Client: The target is a bacterial insertion element IS402-like domain-containing protein: MTRKAYDTDLTDQEWAHLESYFSKHRTYKWSKRELVNATLYITKTGCQWRMLPHDFPPYPTVWSFFRRAKESGLWDTILTELVKKSD

The starting binder is a nanobody: QVQLQESGGGLVQAGGSLRLSCAASGTIVSDNIMGWYRQAPGKEREFVAAILPGGITDYADSVKGRFTISRDNAKNTVYLQMNSLKPEDTAVYYCAVDLFSRRSLSLVYYWGQGTQVTVSS

The predicted pose of the binder on its target:
Amino acid sequence: MTRKAYDTDLTDQEWAHLESYFSKHRTYKWSKRELVNATLYITKTGCQWRMLPHDFPPYPTVWSFFRRAKESGLWDTILTELVKKSD
Amino acid sequence: QVQLQESGGGLVQAGGSLRLSCAASGTIVSDNIMGWYRQAPGKEREFVAAILPGGITDYADSVKGRFTISRDNAKNTVYLQMNSLKPEDTAVYYCAVDLFSRRSLSLVYYWGQGTQVTVSS
Repeated sequence: MTRKAYDTDLTDQEWAHLESYFSKHRTYKWSKRELVNATLYITKTGCQWRMLPHDFPPYPTVWSFFRRAKESGLWDTILTELVKKSD
Repeated sequence: QVQLQESGGGLVQAGGSLRLSCAASGTIVSDNIMGWYRQAPGKEREFVAAILPGGITDYADSVKGRFTISRDNAKNTVYLQMNSLKPEDTAVYYCAVDLFSRRSLSLVYYWGQGTQVTVSS
């Protein structure tokens, strides 16, 4: 990944802590870490979905990820783990 | 002010079809993520279908192949074509627009009043 780093990006330590909550399937289209990074960008900056920087996964893909994560409880888990680490 | 008005609900036999409509004002349906959700008595509201500005669609697994979301930009209206209806599809169906919301981190910001769909066996 050669994209610009944003202040909202997960650190390597944060990602390592979160990684176990995601499926271990080898085949996937988009990096799980990048899907979380894009979602954090939107939720922290408040930008409209269509204004997501193009160096992230496409916004329809990020929207679908976020919808599924909220419905499954995964997003609440992610937020809880990130708050624990900021302590 | 965003307003969404659902119509087209009713009573239908299992295996039948219905088409729901959602007339929008105060927002442009082609510019926003538009969606359908449903809520059965005693259950949580669940996602049914969405259509995104580029025409990309997304469906809940339980309705794929049976339901089709579409829109008519000239009428500023979103549709849900429901085929092969099952008793399990019985619910109040809500139209929704997914506008940005910082406070709630919500996928859905505005709802219509809902339209009842009842599928009898």

How does it sit?

Consultant: Every structure and binding outcome here is computed, and nothing is measured. With each chain numbered sequentially, the binder's I33 in CDR1 rests on target W49 and W63. CDR2 covers target Y59, P60 and W63, and its D58 pairs with target R67. CDR3 reaches target T43, G46, F66 and K70.

Client: What happens with A to D at position 50 and F to L at position 100?

Consultant: The variant comes out behind the start in the prediction. Binder A50 in CDR2 lies against target W63, and F100 in CDR3 against G46. The variant has no reliable pose, so a charge disfavored beside tryptophan is only a possible explanation.

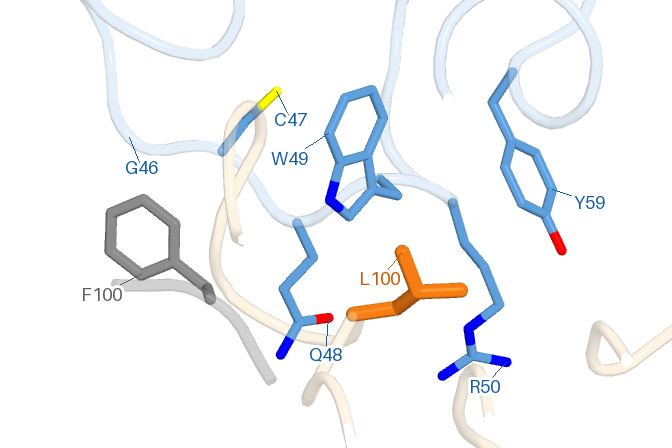
F to L at position 100, overlaid on the earlier pose near target G46 and W49, with the old side chain gray, the new orange and target residues blue. Dashes in these pictures mark polar contacts in a single prediction; the text follows the consensus of the predictions, so the two can differ.

Client: And L to G at position 52, with L to K at position 105?

Consultant: Predicted affinity falls. Binder L52 in CDR2 covers target Y59, P60 and W63, while L105 in CDR3 meets T43. The new placement is uncertain, but either swap may sacrifice useful hydrophobic contact.

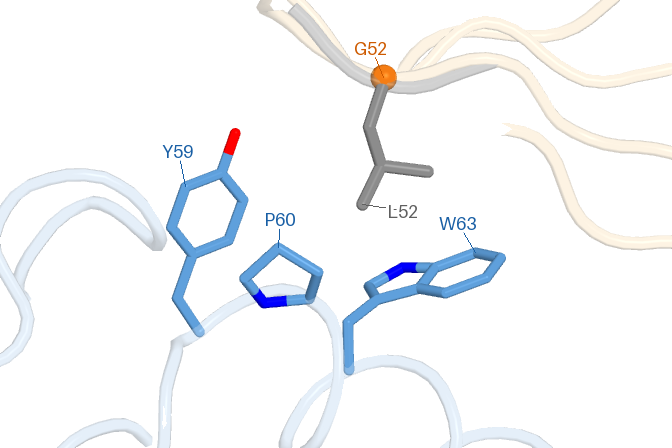
L to G at position 52, overlaid on the earlier pose beside target Y59, P60 and W63.

Client: What about G to D at position 54 and D to I at position 98?

Consultant: The modelled interaction gets stronger, and this becomes the working design. In CDR2, G54 only grazes target Y59, whereas D54 lies against it and hydrogen bonds to it. In CDR3, I98 trades a hydrogen bond to target W63 for nonpolar contact, which plausibly suits that broad ring. Binder F100 also shifts from target G46 toward I42. Neither swap can take sole credit.

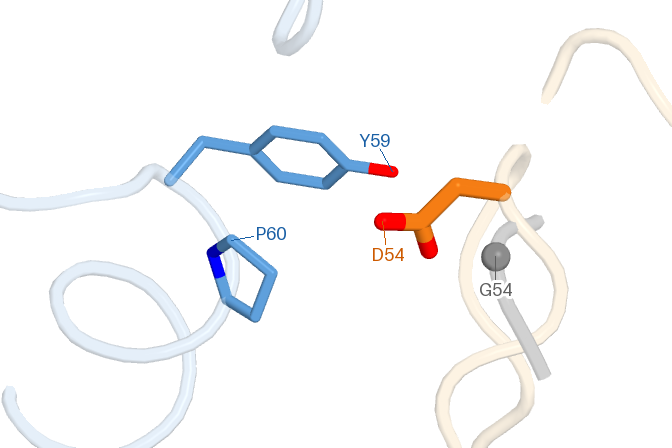
G to D at position 54, beside target Y59 and P60.

Client: Suppose I to P at position 33 comes with D to G at position 54?

Consultant: The pair is predicted to be tolerated, with no gain, so the working design stands. Proline keeps isoleucine's contacts with target W49 and W63, while glycine gives up the bonds to Y59. Those bonds may be dispensable, unless proline compensates.

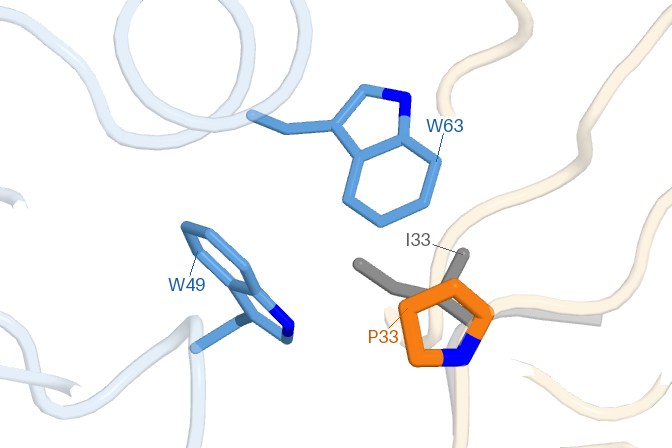
I to P at position 33, beside target W49 and W63.

Client: And I to Y at position 33, with D to S at position 54?

Consultant: Predicted affinity decreases sharply. No trustworthy pose emerges. Since the previous variant manages without D54, I suspect tyrosine is too bulky for the spot I33 fills against target W49 and W63.

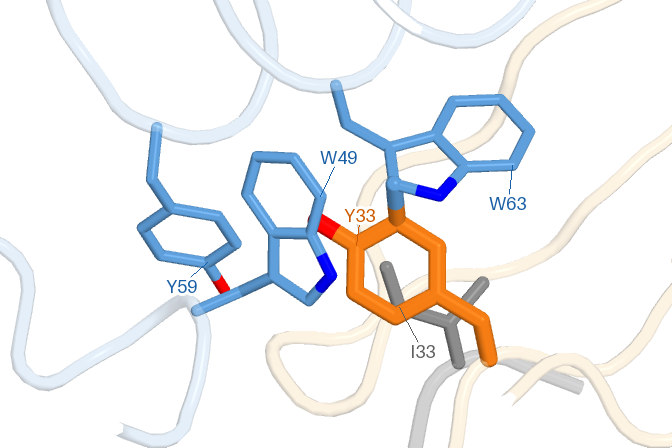
I to Y at position 33, near target W49, Y59 and W63.

Client: How do F to A at position 100 and L to G at position 105 fare?

Consultant: Predicted affinity is about level, so neither is kept. Binder F100 now contacts target I42, T43, W49 and F66; alanine reaches I42 and G46. Glycine loses L105's contacts with target K44, W75 and L79, but makes a backbone hydrogen bond to T43. Binder L107 picks up T43 and W49, perhaps offsetting the losses.

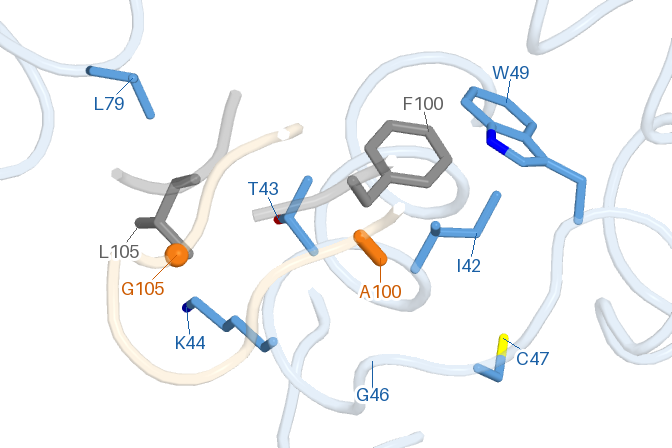
F to A at position 100 and L to G at position 105, near target I42, T43, W49 and L79.

Client: What of D to E at position 31 and I to K at position 98?

Consultant: That is predicted to be very damaging. Binder D31 in CDR1 forms a salt bridge with target R50, and I98 leans on W63. The variant cannot be placed with confidence. Glutamate preserves the charge, so burying lysine beside W63 seems the likelier problem.

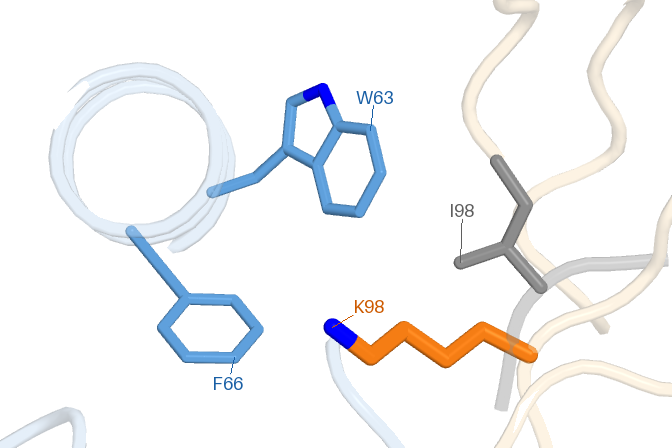
I to K at position 98, near target W63 and F66.

Client: And I to V at position 98, with L to F at position 107?

Consultant: The modelled interaction is essentially unchanged, and the working design stays. Valine still touches target W63. In CDR3, L107 contacts target W63, F66 and K70, while F107 meets I42, T43, W49 and F66. Binder F100 withdraws from much of that patch, so one ring appears to replace another.

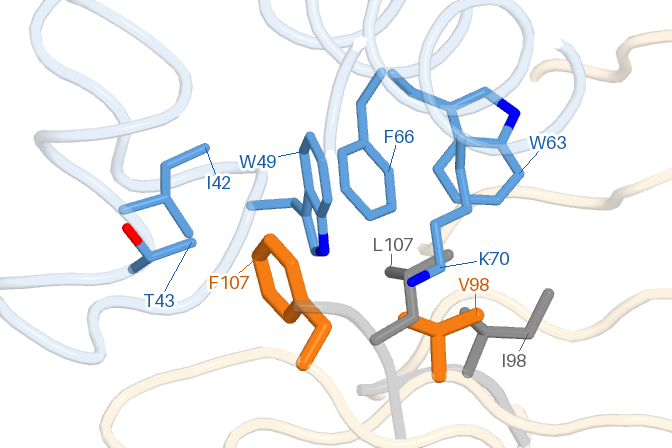
I to V at position 98 and L to F at position 107, near target I42, W49, W63 and F66.

Client: What do I to W at position 33 and L to Y at position 107 do?

Consultant: The variant comes out far behind in the prediction. Both original residues touch target W63, and with the larger rings the pose is unresolved. Crowding at 33 would fit the earlier tyrosine result, though a buried hydroxyl at 107 could also hurt.

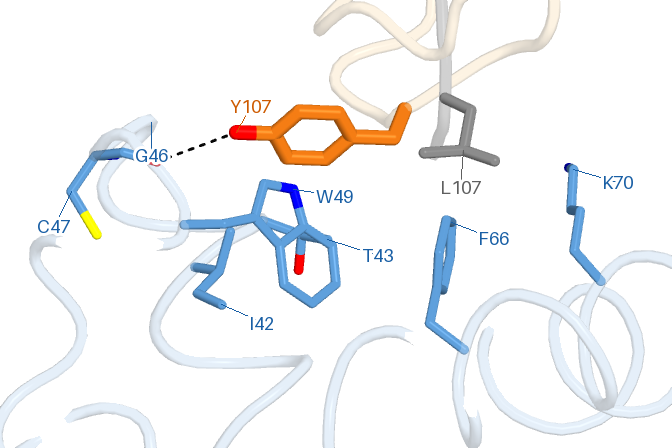
L to Y at position 107, near target I42, W49, F66 and K70.

Client: How about D to P at position 58 and I to R at position 98?

Consultant: Predicted affinity falls steeply. There is no dependable pose, but proline cannot reproduce D58's hydrogen bond to target W63 or salt bridge with R67. Arginine also puts a positive charge in I98's place beside W63. Either could be responsible.

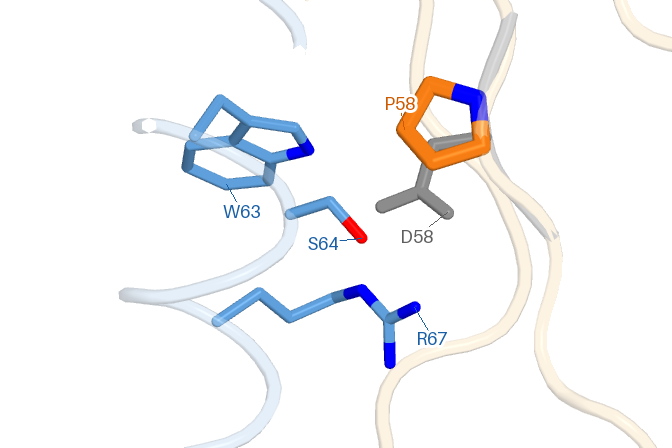
D to P at position 58, overlaid on the earlier pose beside target W63, S64 and R67.

Client: And L to R at position 52, with R to K at position 102?

Consultant: The modelled interaction gets much weaker. Binder L52 sits on the ring-rich patch of target Y59, P60 and W63, which may suit arginine poorly. R102 in CDR3 hydrogen bonds to the backbone of target K44, a contact lysine might not keep. Without a credible pose, both ideas remain inferences.

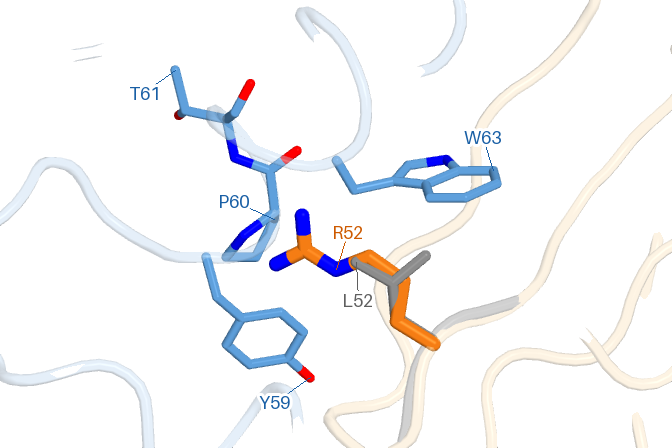
L to R at position 52, overlaid on the earlier pose near target Y59, P60 and W63.

Client: What about D to E at position 58?

Consultant: Predicted affinity rises, making this the working design. Glutamate retains the hydrogen bond to target W63 and the salt bridge with R67, and adds a hydrogen bond to S64. Its extra length probably fits this polar edge better. Binder framework residue Y37 also gains a hydrogen bond to target E71.

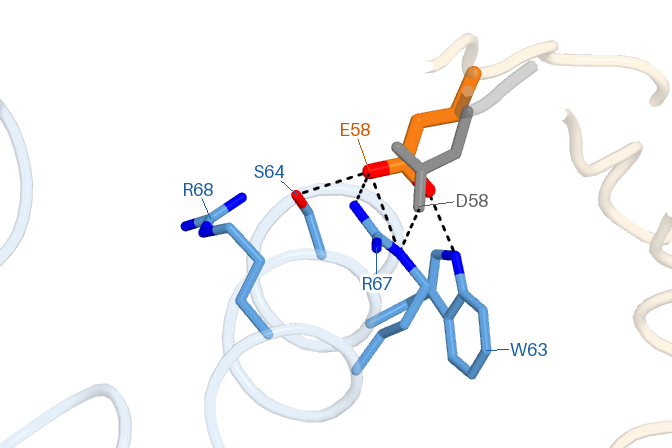
D to E at position 58, beside target W63, S64 and R67.

Client: And S to K at position 106?

Consultant: This swap is predicted to be damaging. Binder S106 in CDR3 hydrogen bonds to target K70, while lysine finds no lasting partner. Binder R102 also loses its hold on target K44 and T45, suggesting that the loop is disturbed.

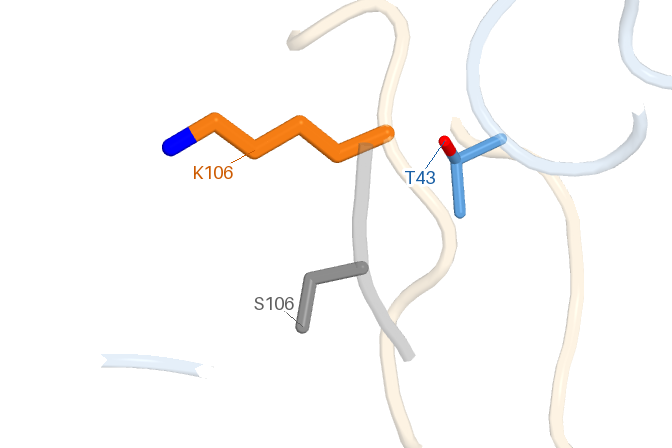
S to K at position 106, near target T43, with the old binder overlaid on the new pose.

Client: What does R to G at position 102 do?

Consultant: Predicted affinity decreases. Arginine bonds to the backbone of target K44 and lies along T45 and G46; glycine merely brushes T43. The long side chain seems to anchor CDR3 here.

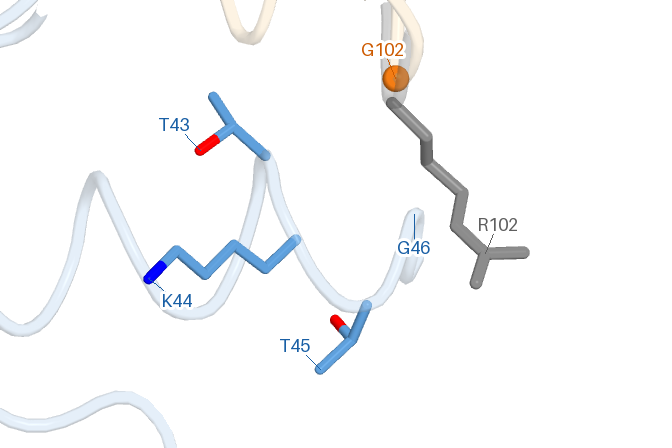
R to G at position 102, near target T43, K44, T45 and G46.

Client: And L to F at position 105, with L to V at position 107?

Consultant: The variant comes out well behind in the prediction. F105 keeps target K44 and bonds to T43 through the backbone, but loses W75 and L79. V107 keeps F66 but loses W63 and K70. Binder R102's hydrogen bond disappears too, so CDR3 probably seats less well overall.

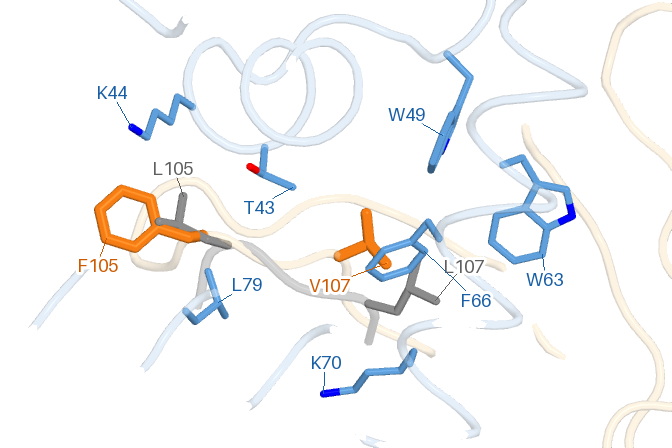
L to F at position 105 and L to V at position 107, near target K44, W63, F66 and L79.

Client: What about F to V at position 100, with S to K at position 106?

Consultant: Predicted affinity increases greatly, and this becomes the working design. Valine keeps phenylalanine's contacts with target I42 and W49, exchanging G46 for T43. K106 gives up serine's bond to target K70, but forms a salt bridge with D76 and rests on L79. Binder Y109 now meets K70. Since the lysine alone is predicted to hurt, the smaller valine may let the loop settle where lysine can reach D76. Valine is untested on its own.

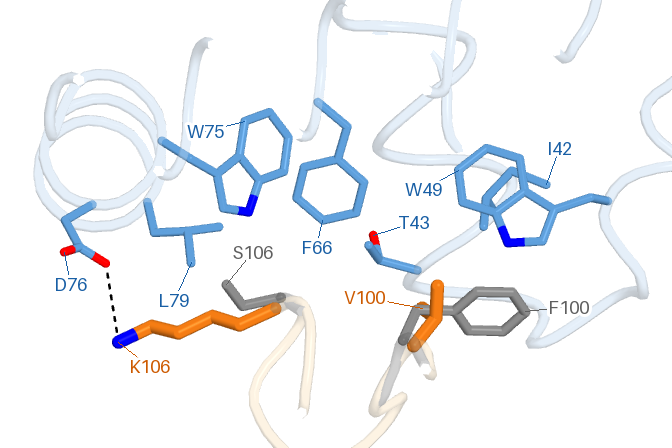
F to V at position 100 and S to K at position 106, near target I42, W49, D76 and L79.

Client: Which design is best overall?

Consultant: That last one, which carries D54, E58, I98, V100 and K106. It has a confidently modelled interface and comes out far ahead of the start in the prediction: QVQLQESGGGLVQAGGSLRLSCAASGTIVSDNIMGWYRQAPGKEREFVAAILPDGITEYADSVKGRFTISRDNAKNTVYLQMNSLKPEDTAVYYCAVILVSRRSLKLVYYWGQGTQVTVSS

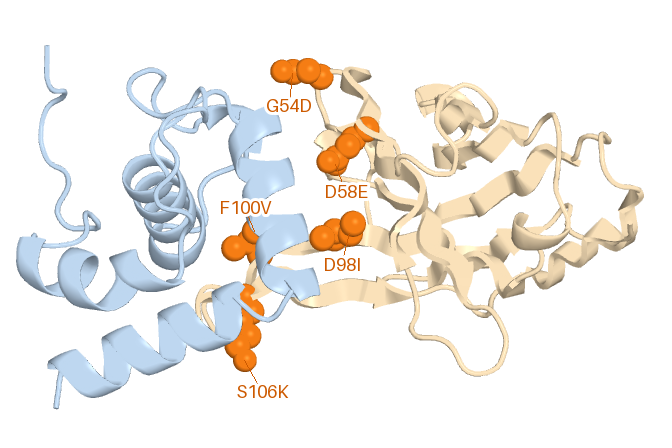
The final complex, with the target pale blue, the binder pale orange and side chains that differ from the start as orange spheres.

Client: So what does this target want from a binder?

Consultant: The predictions favor modestly sized hydrophobic residues over its aromatic center: binder I33, L52, I98 and L107 around target W63, and V100 against I42 and W49, with L105 reaching L79. Around the rim, they favor binder E58 for target S64 and R67, R102 for the K44 backbone, and K106 for D76, provided V100 accompanies it. D54 bonds to target Y59 but may be optional.

They disfavor stripping the side chain from 102. They also argue against large rings at 33, positive charge at 98, replacing L52, and charge at 50, though that evidence comes from paired swaps with uncertain poses.